Student: The target is a bacterial acylphosphatase: MQGAVLIEARRIRVTGRVQGVGFRYFSCEQARRQGLLGWVQNEPDGAVTGWLQGNTEAVQRMLLWLEQGPDAARVLLLEVETCELDPGLQGFDIRR

The starting binder is a nanobody, numbered sequentially along its chain: EVQLVESGGGLVQAGGSLRLSCVASGIDFSRAYLAWYRQPPGNERDWVATILRTGTDYADSVKGRFTVSRDNAKNTLYLQMNSLEPEDTATYYCWDFGNEIWGQGTLVTVSS

A model of the two together, with the target as the first chain:
């Protein structure tokens, strides 16, 4: 039995060895599988940031995935911030 | 087989504190992703908090008042609830994302 269905938004920041290892590609694939809206983006300092929007269970499962990452990644820290919904999001994309 | 058993619920006055426990068996607890949910009387289950390896996340309604933690040696997930309000009255459940299994729940009643 699942909990109540609410739409939530989270801003995330992932640090570690997370660029050049397929992190954004596999994150986007996973997010789309979970039915999430949002994006992921490489930062100049080596981090990956993103936006996760969708039902609570999907967001929480995506956070679990992000902490592990693809095999080649080494996630040291996942920071999560609650955000207001962005009604303009249409899908889940990789931003450059 | 995977089991989650919650305990620590009870009757508490508004403004009080309570610590819930969820003892897990049949899983690799140190690698598990666990959460607390609650079901207020006559309502659906609402997410409360998730514990990750390097982070935590909380529902807005409990942020700052509730703290989730784990003790890997005891295979136990905790929920420390402070500054309790009557609106926190609910049956509290532990959830294992990996095996998609619930505990049986523990009732918390907050009286005004």
């Amino acid at each position: 039995m699942q909990g109540a269905v609410l739409i939530e938004a989270r801003r995330i920041r992932v640090t570690g060895r997370v660029q050049g290892v397929g992190f954004r590609y596999f994150s986007c694939e996973q997010a789309r599988r979970q039915g999430l809206l949002g994006w992921v983006q490489n930062e100049p300092d080596g981090a990956v940031t993103g936006w996760l929007q969708g039902n609570t269970e999907a967001v929480q499962r995506m956070l679990l995935w992000l902490e592990q990452g693809p095999d080649a990644a080494r996630v040291l820290l996942l920071e999560v911030e609650t955000c207001e919904l962005d009604p303009g999001l249409q899908g889940f994309d990789i931003r450059r | 087989e995977v089991q989650l058993v919650e305990s620590g619920g009870g009757l508490v006055q508004a403004g009080g504190s309570l610590r819930l426990s969820c003892v897990a068996s049949g899983i690799d607890f140190s690698r598990a992703y666990l959460a607390w949910y609650r079901q207020p009387p006559g309502n659906e289950r609402d997410w409360v908090a998730t514990i990750l390896r390097t982070g935590t996340d909380y529902a807005d309604s409990v942020k700052g008042r509730f703290t989730v933690s784990r003790d890997n040696a005891k295979n136990t997930l905790y929920l420390q609830m402070n500054s309790l309000e009557p609106e926190d009255t609910a049956t509290y459940y532990c959830w294992d994302f990996g095996n998609e299994i619930w505990g049986q729940g523990t009732l918390v009643t907050v009286s005004s």

Which part of the target matters here?

Tutor: The site spans helical residues, including Gln60, Arg61, Leu63, Leu64 and Glu67, and strand residues, including Arg10, Leu77, Leu78, Val80 and Thr82. All structures are modeled, so every effect on binding is computed rather than measured. Every change is in the binder, and each step is compared with the reference, the best design so far.

Student: What do Y33Q in CDR1 and D57F in CDR2 do?

Tutor: Together they are predicted to stabilize the complex, and both enter the reference. The start has no reliable pose. Now Gln33 lies against the target's Leu64 and hydrogen-bonds to its backbone and to Glu67, while Phe57 meets the target's hydrophobic Leu63 and Val80.

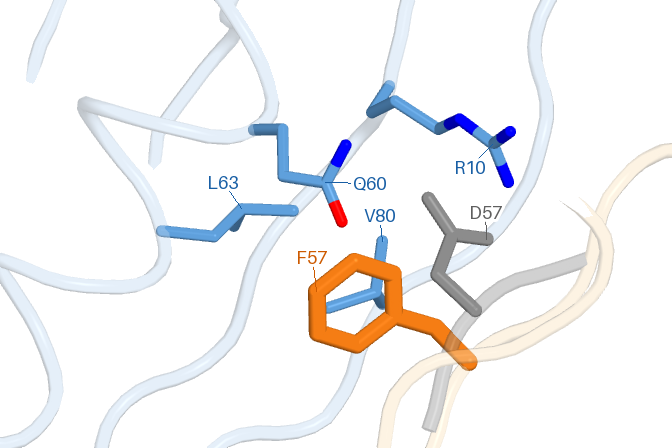
D57F near target Arg10, Gln60, Leu63 and Val80, with the old side chain gray, the new one orange and target residues blue. Here and below, any dashes link polar atoms that lie close in one sampled model; only those that persist from model to model count as bonds in the text.

Student: And going back with Q33Y alone?

Tutor: That is predicted to bind far worse. Gln33's hydrogen bonds give way to an unsettled pose, so Phe57 apparently cannot position the binder with tyrosine at 33.

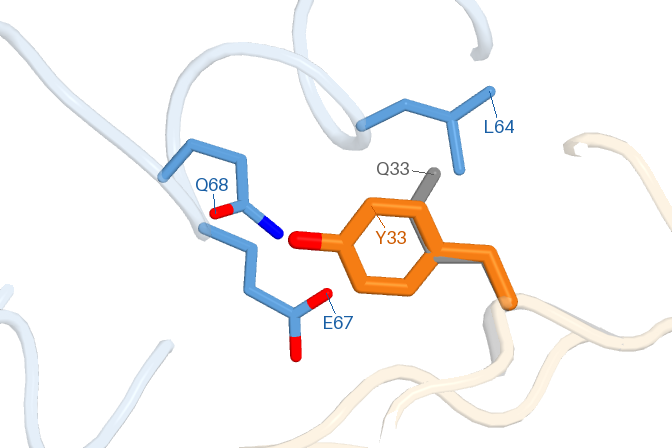
Q33Y overlaid on the earlier pose, near target Leu64, Glu67 and Gln68.

Student: What about G55Y in CDR2 with F97A in CDR3?

Tutor: A large predicted loss, with no dependable pose. Gly55 only grazes the target's Leu78, while Phe97 rests on Leu64. Added bulk at 55 or lost packing at 97 could be responsible.

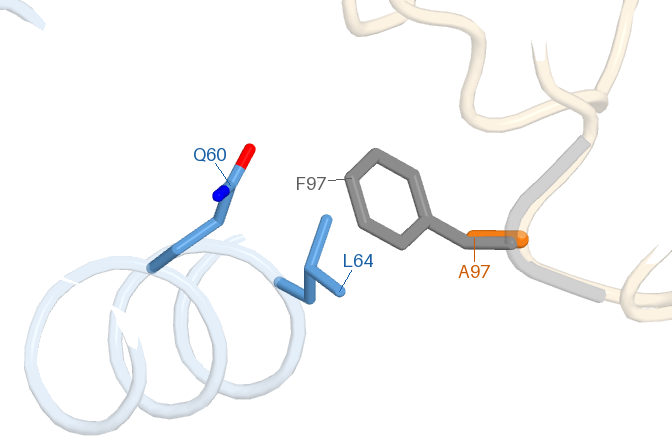
F97A overlaid on the earlier pose, near target Gln60 and Leu64.

Student: Suppose CDR2 takes T56L and F57D.

Tutor: The pair is expected to enhance affinity and joins the reference. Neither residue at binder position 56 makes steady contact. Asp57 gives up the target's Val80 but keeps Leu63, forms a salt bridge with Arg10 and hydrogen-bonds to Gln60. The pose shifts: Gln33 loses its hydrogen bonds, and the binder's Leu52 reaches Leu63. Charge pairing is a plausible gain, though the changes aren't separated.

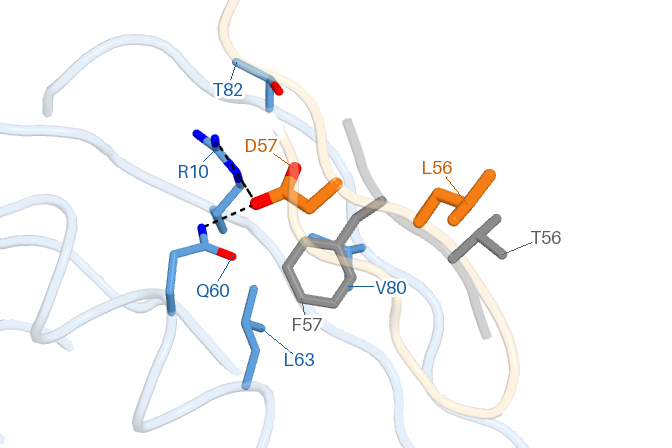
F57D and T56L near target Arg10, Gln60, Leu63, Val80 and Thr82.

Student: How do T50I and D57E fare, both in CDR2?

Tutor: They are predicted to destabilize the complex greatly, leaving the pose uncertain. Thr50 hydrogen-bonds to the target's Gln60, which isoleucine's side chain cannot do. Glutamate keeps Asp57's charge but reaches farther. Either could disturb the fit.

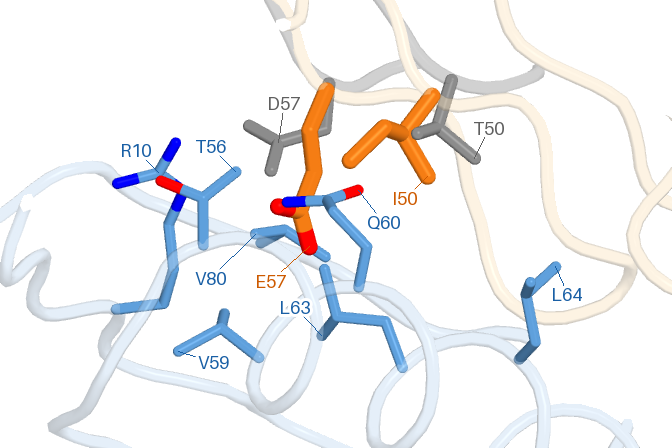
D57E and T50I overlaid on the earlier pose, near target Arg10, Gln60, Leu63 and Leu64.

Student: And D57V by itself?

Tutor: It is predicted to bind worse. Valine touches the target's Val80 but forfeits the salt bridge to Arg10 and the hydrogen bond to Gln60. The binder's Glu100 also loses its salt bridge to Arg61. New bonds to the target's Glu67 apparently don't compensate.

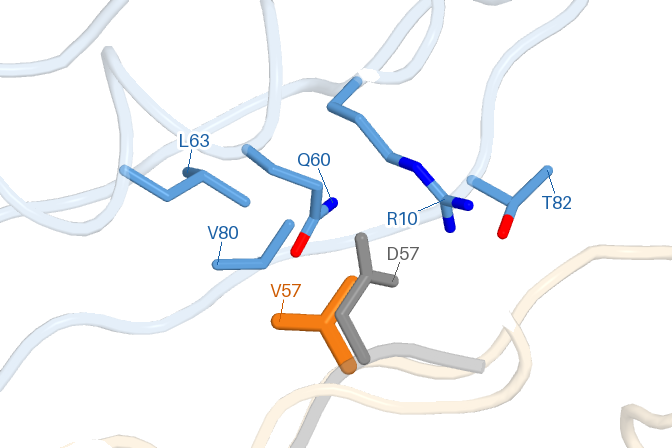
D57V near target Arg10, Gln60, Leu63 and Val80.

Student: What if Q33Y comes with D57R?

Tutor: Affinity is expected to fall sharply, and no clear pose emerges. Arginine puts a positive charge where Asp57 pairs with the target's Arg10, so repulsion is plausible, but replacing Gln33 against Leu64 may contribute too.

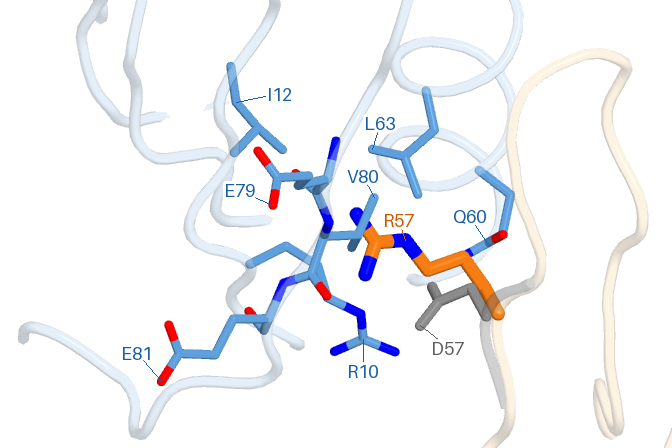
D57R overlaid on the earlier pose, near target Arg10, Gln60 and Leu63.

Student: Take L52F in CDR2 with F97Y.

Tutor: That is a predicted loss. Phe52 keeps leucine's contacts with the target's Leu63, Leu64 and Glu67, adding Leu78. Tyr97 keeps Leu64 but loses Gln60 and Arg61, and the binder's Glu100 salt bridge goes. Gains around CDR2 seem to come at CDR3's expense.

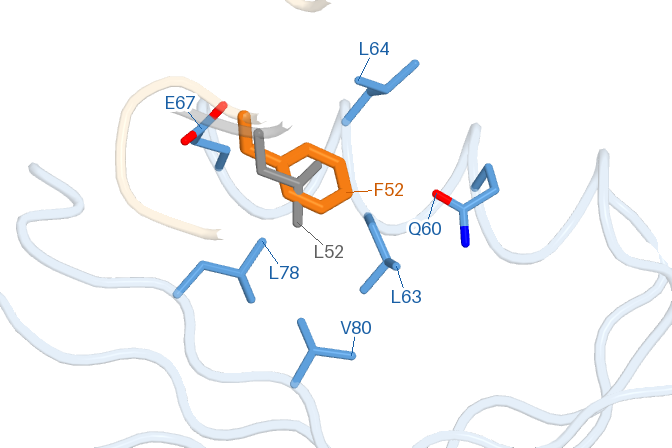
L52F near target Leu63, Leu64, Glu67 and Leu78.

Student: What does Y58I do in CDR2?

Tutor: It is predicted to bind better, so the reference takes Ile58. Both side chains merely brush the target's Arg10, and the contacts don't explain the gain.

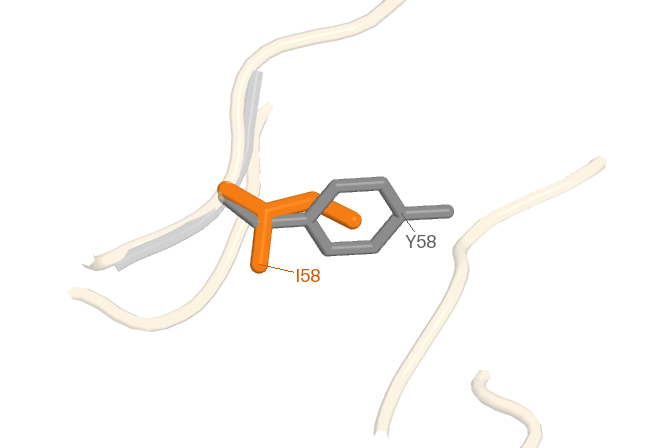
Y58I, with no target residue close enough to be drawn.

Student: How does Q33Y behave in this reference?

Tutor: It is expected to reduce affinity, though a pose holds. Gln33 touches the target's Leu64, whereas tyrosine also reaches Glu67 and Gln68. The binder's Thr54 and Gly55 gain hydrogen bonds to Glu67, but its Phe97 leaves Gln60 and Arg61. The larger ring may disturb how the binder sits.

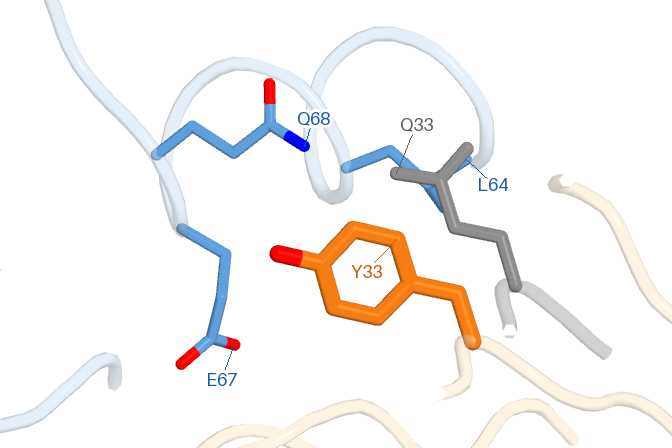
Q33Y near target Leu64, Glu67 and Gln68.

Student: And T50Q?

Tutor: It is predicted to bind much worse, without a settled pose. Thr50 hydrogen-bonds to the target's Gln60 while nestling against Leu64. Glutamine can hydrogen-bond too, so threonine's compact shape probably matters.

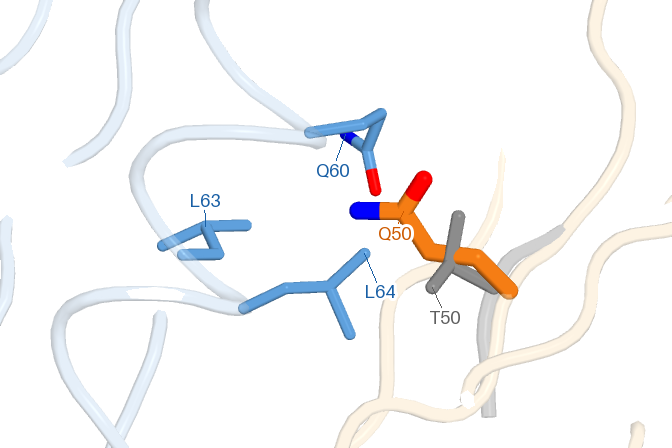
T50Q overlaid on the earlier pose, near target Gln60, Leu63 and Leu64.

Student: What comes of R53L with D57T in CDR2?

Tutor: A large predicted loss. Leu53 keeps the backbone hydrogen bond to the target's Glu67, but lacks arginine's bonds to the backbone of Glu67 and Val75. Thr57 keeps the Gln60 bond and touches Val80, but cannot form the Arg10 salt bridge. Both changes remove polar anchors, so either may matter.

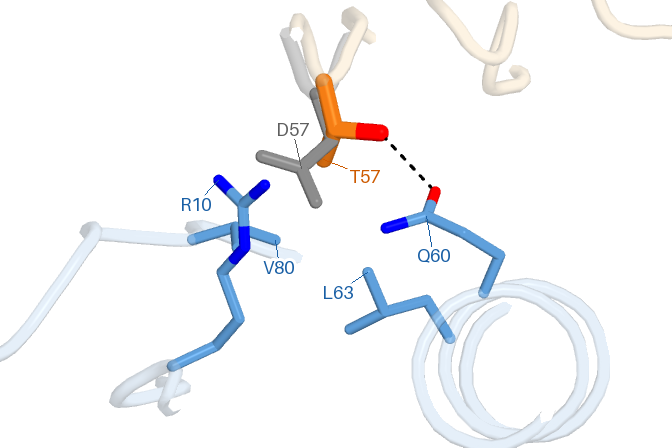
D57T near target Arg10, Gln60, Leu63 and Val80.

Student: How about Q33M with L52Y?

Tutor: They are predicted to destabilize the complex severely, and the pose becomes unreliable. Gln33 and Leu52 both lie against the target's Leu64. Tyrosine may crowd that patch, though methionine's share is unknown.

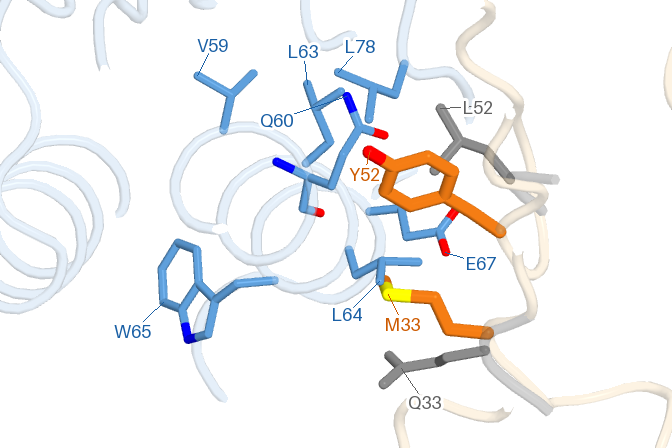
L52Y and Q33M overlaid on the earlier pose, near target Leu63, Leu64 and Glu67.

Student: And L52H alone?

Tutor: This is expected to reduce affinity greatly, with no convincing pose. Leu52 covers the target's Leu63, Leu64 and Glu67, and a flat, polar histidine probably suits that largely hydrophobic surface poorly.

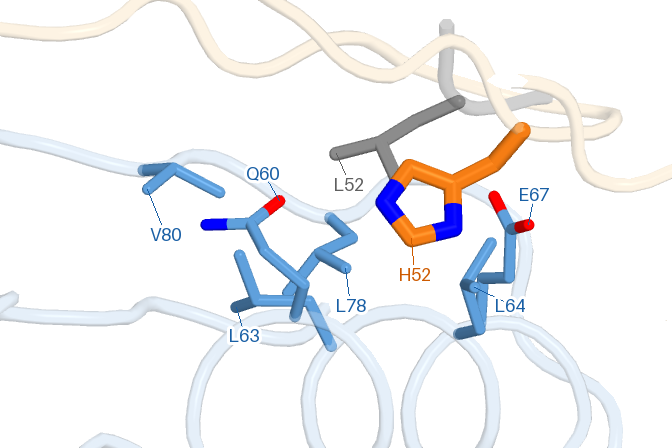
L52H overlaid on the earlier pose, near target Leu63, Leu64 and Glu67.

Student: What if L52F is paired with T54S?

Tutor: That is predicted to bind far worse. Phe52 again adds the target's Leu78. Thr54 rests on Leu77 and hydrogen-bonds to the Leu78 backbone, but serine bonds to Glu67 instead, leaving the strand. The binder's Phe97 loses Gln60 and Arg61, and its Glu100 loses the salt bridge. Both Phe52 designs lose those CDR3 contacts, which suggests the ring's involvement without isolating it.

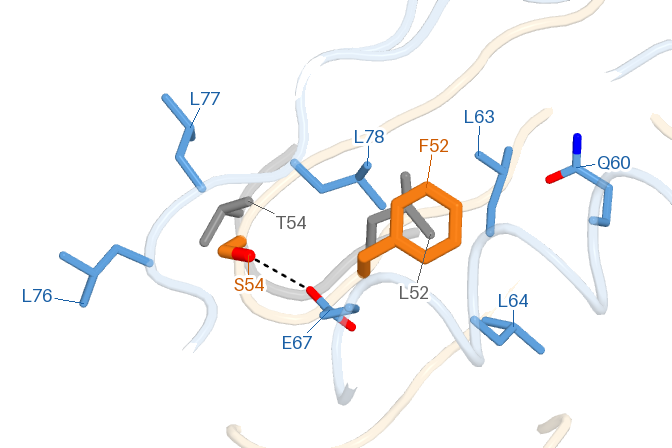
L52F and T54S near target Leu63, Leu64, Glu67, Leu77 and Leu78.

Student: And D57T with I58S?

Tutor: The predicted loss is large. Thr57 retains the hydrogen bond to the target's Gln60 but loses Arg10 and Leu63. Ser58, like isoleucine, scarcely reaches Arg10. The pose moves, and the binder's Thr54 loses its bond to the Leu78 backbone. The missing salt bridge is a likely contributor.

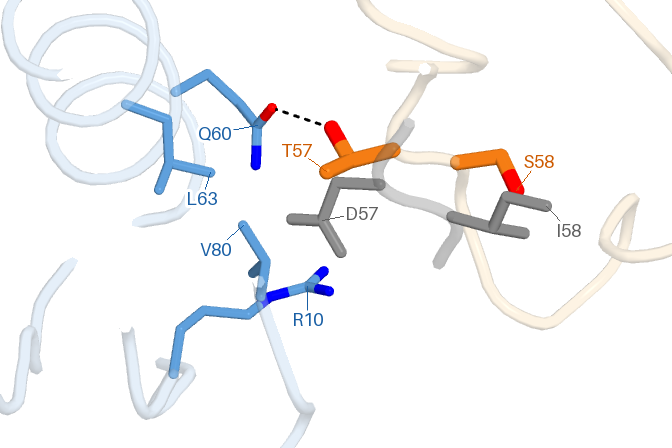
D57T and I58S near target Arg10, Gln60, Leu63 and Val80.

Student: What does W95L do in CDR3?

Tutor: It is predicted to destabilize the complex. Trp95 only skims the target's Arg61, and leucine makes no lasting contact. The binder's Phe97 also loses Gln60, so tryptophan may help by supporting the loop.

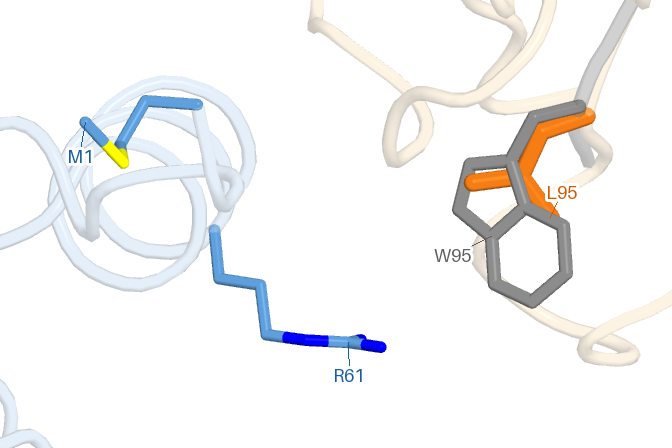
W95L near target Met1 and Arg61.

Student: How do L52N and D57F fare together?

Tutor: They are expected to reduce affinity steeply, leaving no defined pose. Asparagine brings a polar group to the target's Leu63 and Leu64, and phenylalanine cannot replace Asp57's salt bridge to Arg10. Phe57 is tolerated in an earlier reference, but that design has Leu52 and a different pose.

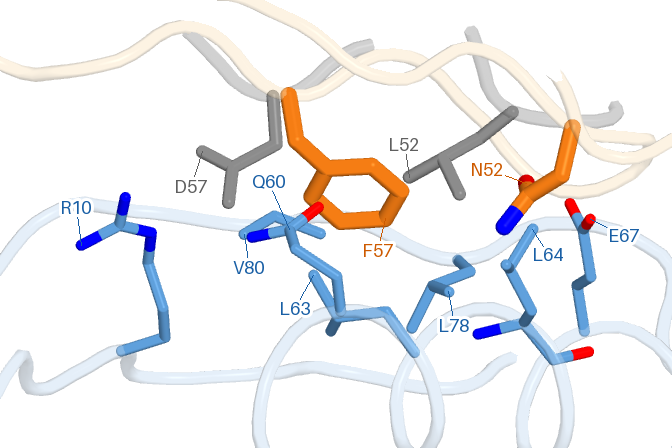
D57F and L52N overlaid on the earlier pose, near target Arg10, Leu63, Leu64 and Val80.

Student: And D57N with F97L?

Tutor: The pair is predicted to bind much worse, again without a trustworthy pose. Asparagine has aspartate's shape without the charge for the target's Arg10, and leucine offers less surface than Phe97 to Gln60, Arg61 and Leu64. Their effects can't be separated.

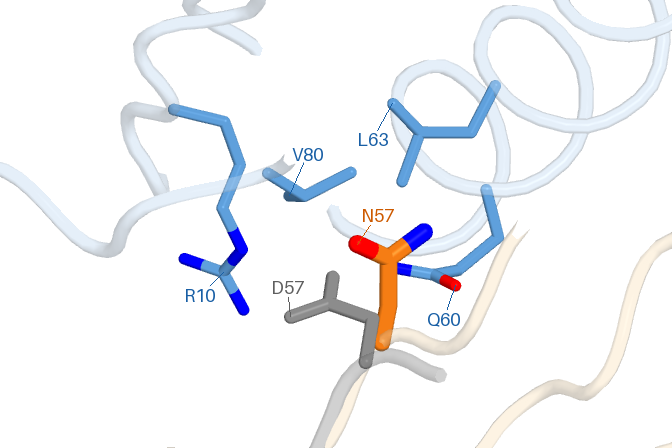
D57N overlaid on the earlier pose, near target Arg10, Gln60, Leu63 and Val80.

Student: Which design is best overall?

Tutor: The one carrying Y33Q, T56L and Y58I, with Asp57 restored. It is predicted to bind far better than the start, with moderate confidence in its interface.

Its sequence is: EVQLVESGGGLVQAGGSLRLSCVASGIDFSRAQLAWYRQPPGNERDWVATILRTGLDIADSVKGRFTVSRDNAKNTLYLQMNSLEPEDTATYYCWDFGNEIWGQGTLVTVSS

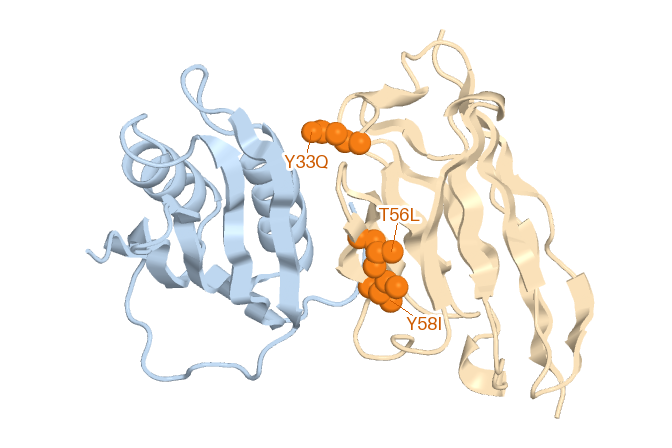
The whole final complex, target pale blue and binder pale orange, with side chains that differ from the start as orange spheres.

Student: So what does this target want from a binder?

Tutor: The predictions favor close packing over its Leu63 and Leu64, surrounded by polar anchors. On the binder, that means hydrophobic Leu52, glutamine rather than tyrosine at 33, compact Thr50 bonding to the target's Gln60, and negatively charged Asp57 facing Arg10.

The binder's Arg53 and Thr54 hydrogen-bond to the target's backbone, while Phe97 and Glu100 engage Arg61, perhaps supported by Trp95. None of those except Trp95 is changed alone, so their individual worth is less certain. Framework residues extend the interface, with Trp47 against the target's Thr56 and Gln60, and Asp60 and Lys63 bonding to Thr82. Ile58 is favored for unclear reasons.

The predictions argue against polar or aromatic replacements at binder position 52, a longer side chain at 50, and losing the aspartate at 57. They also disfavor designs that gain contacts around the target's Glu67 while CDR3 loses its hold on Gln60 and Arg61.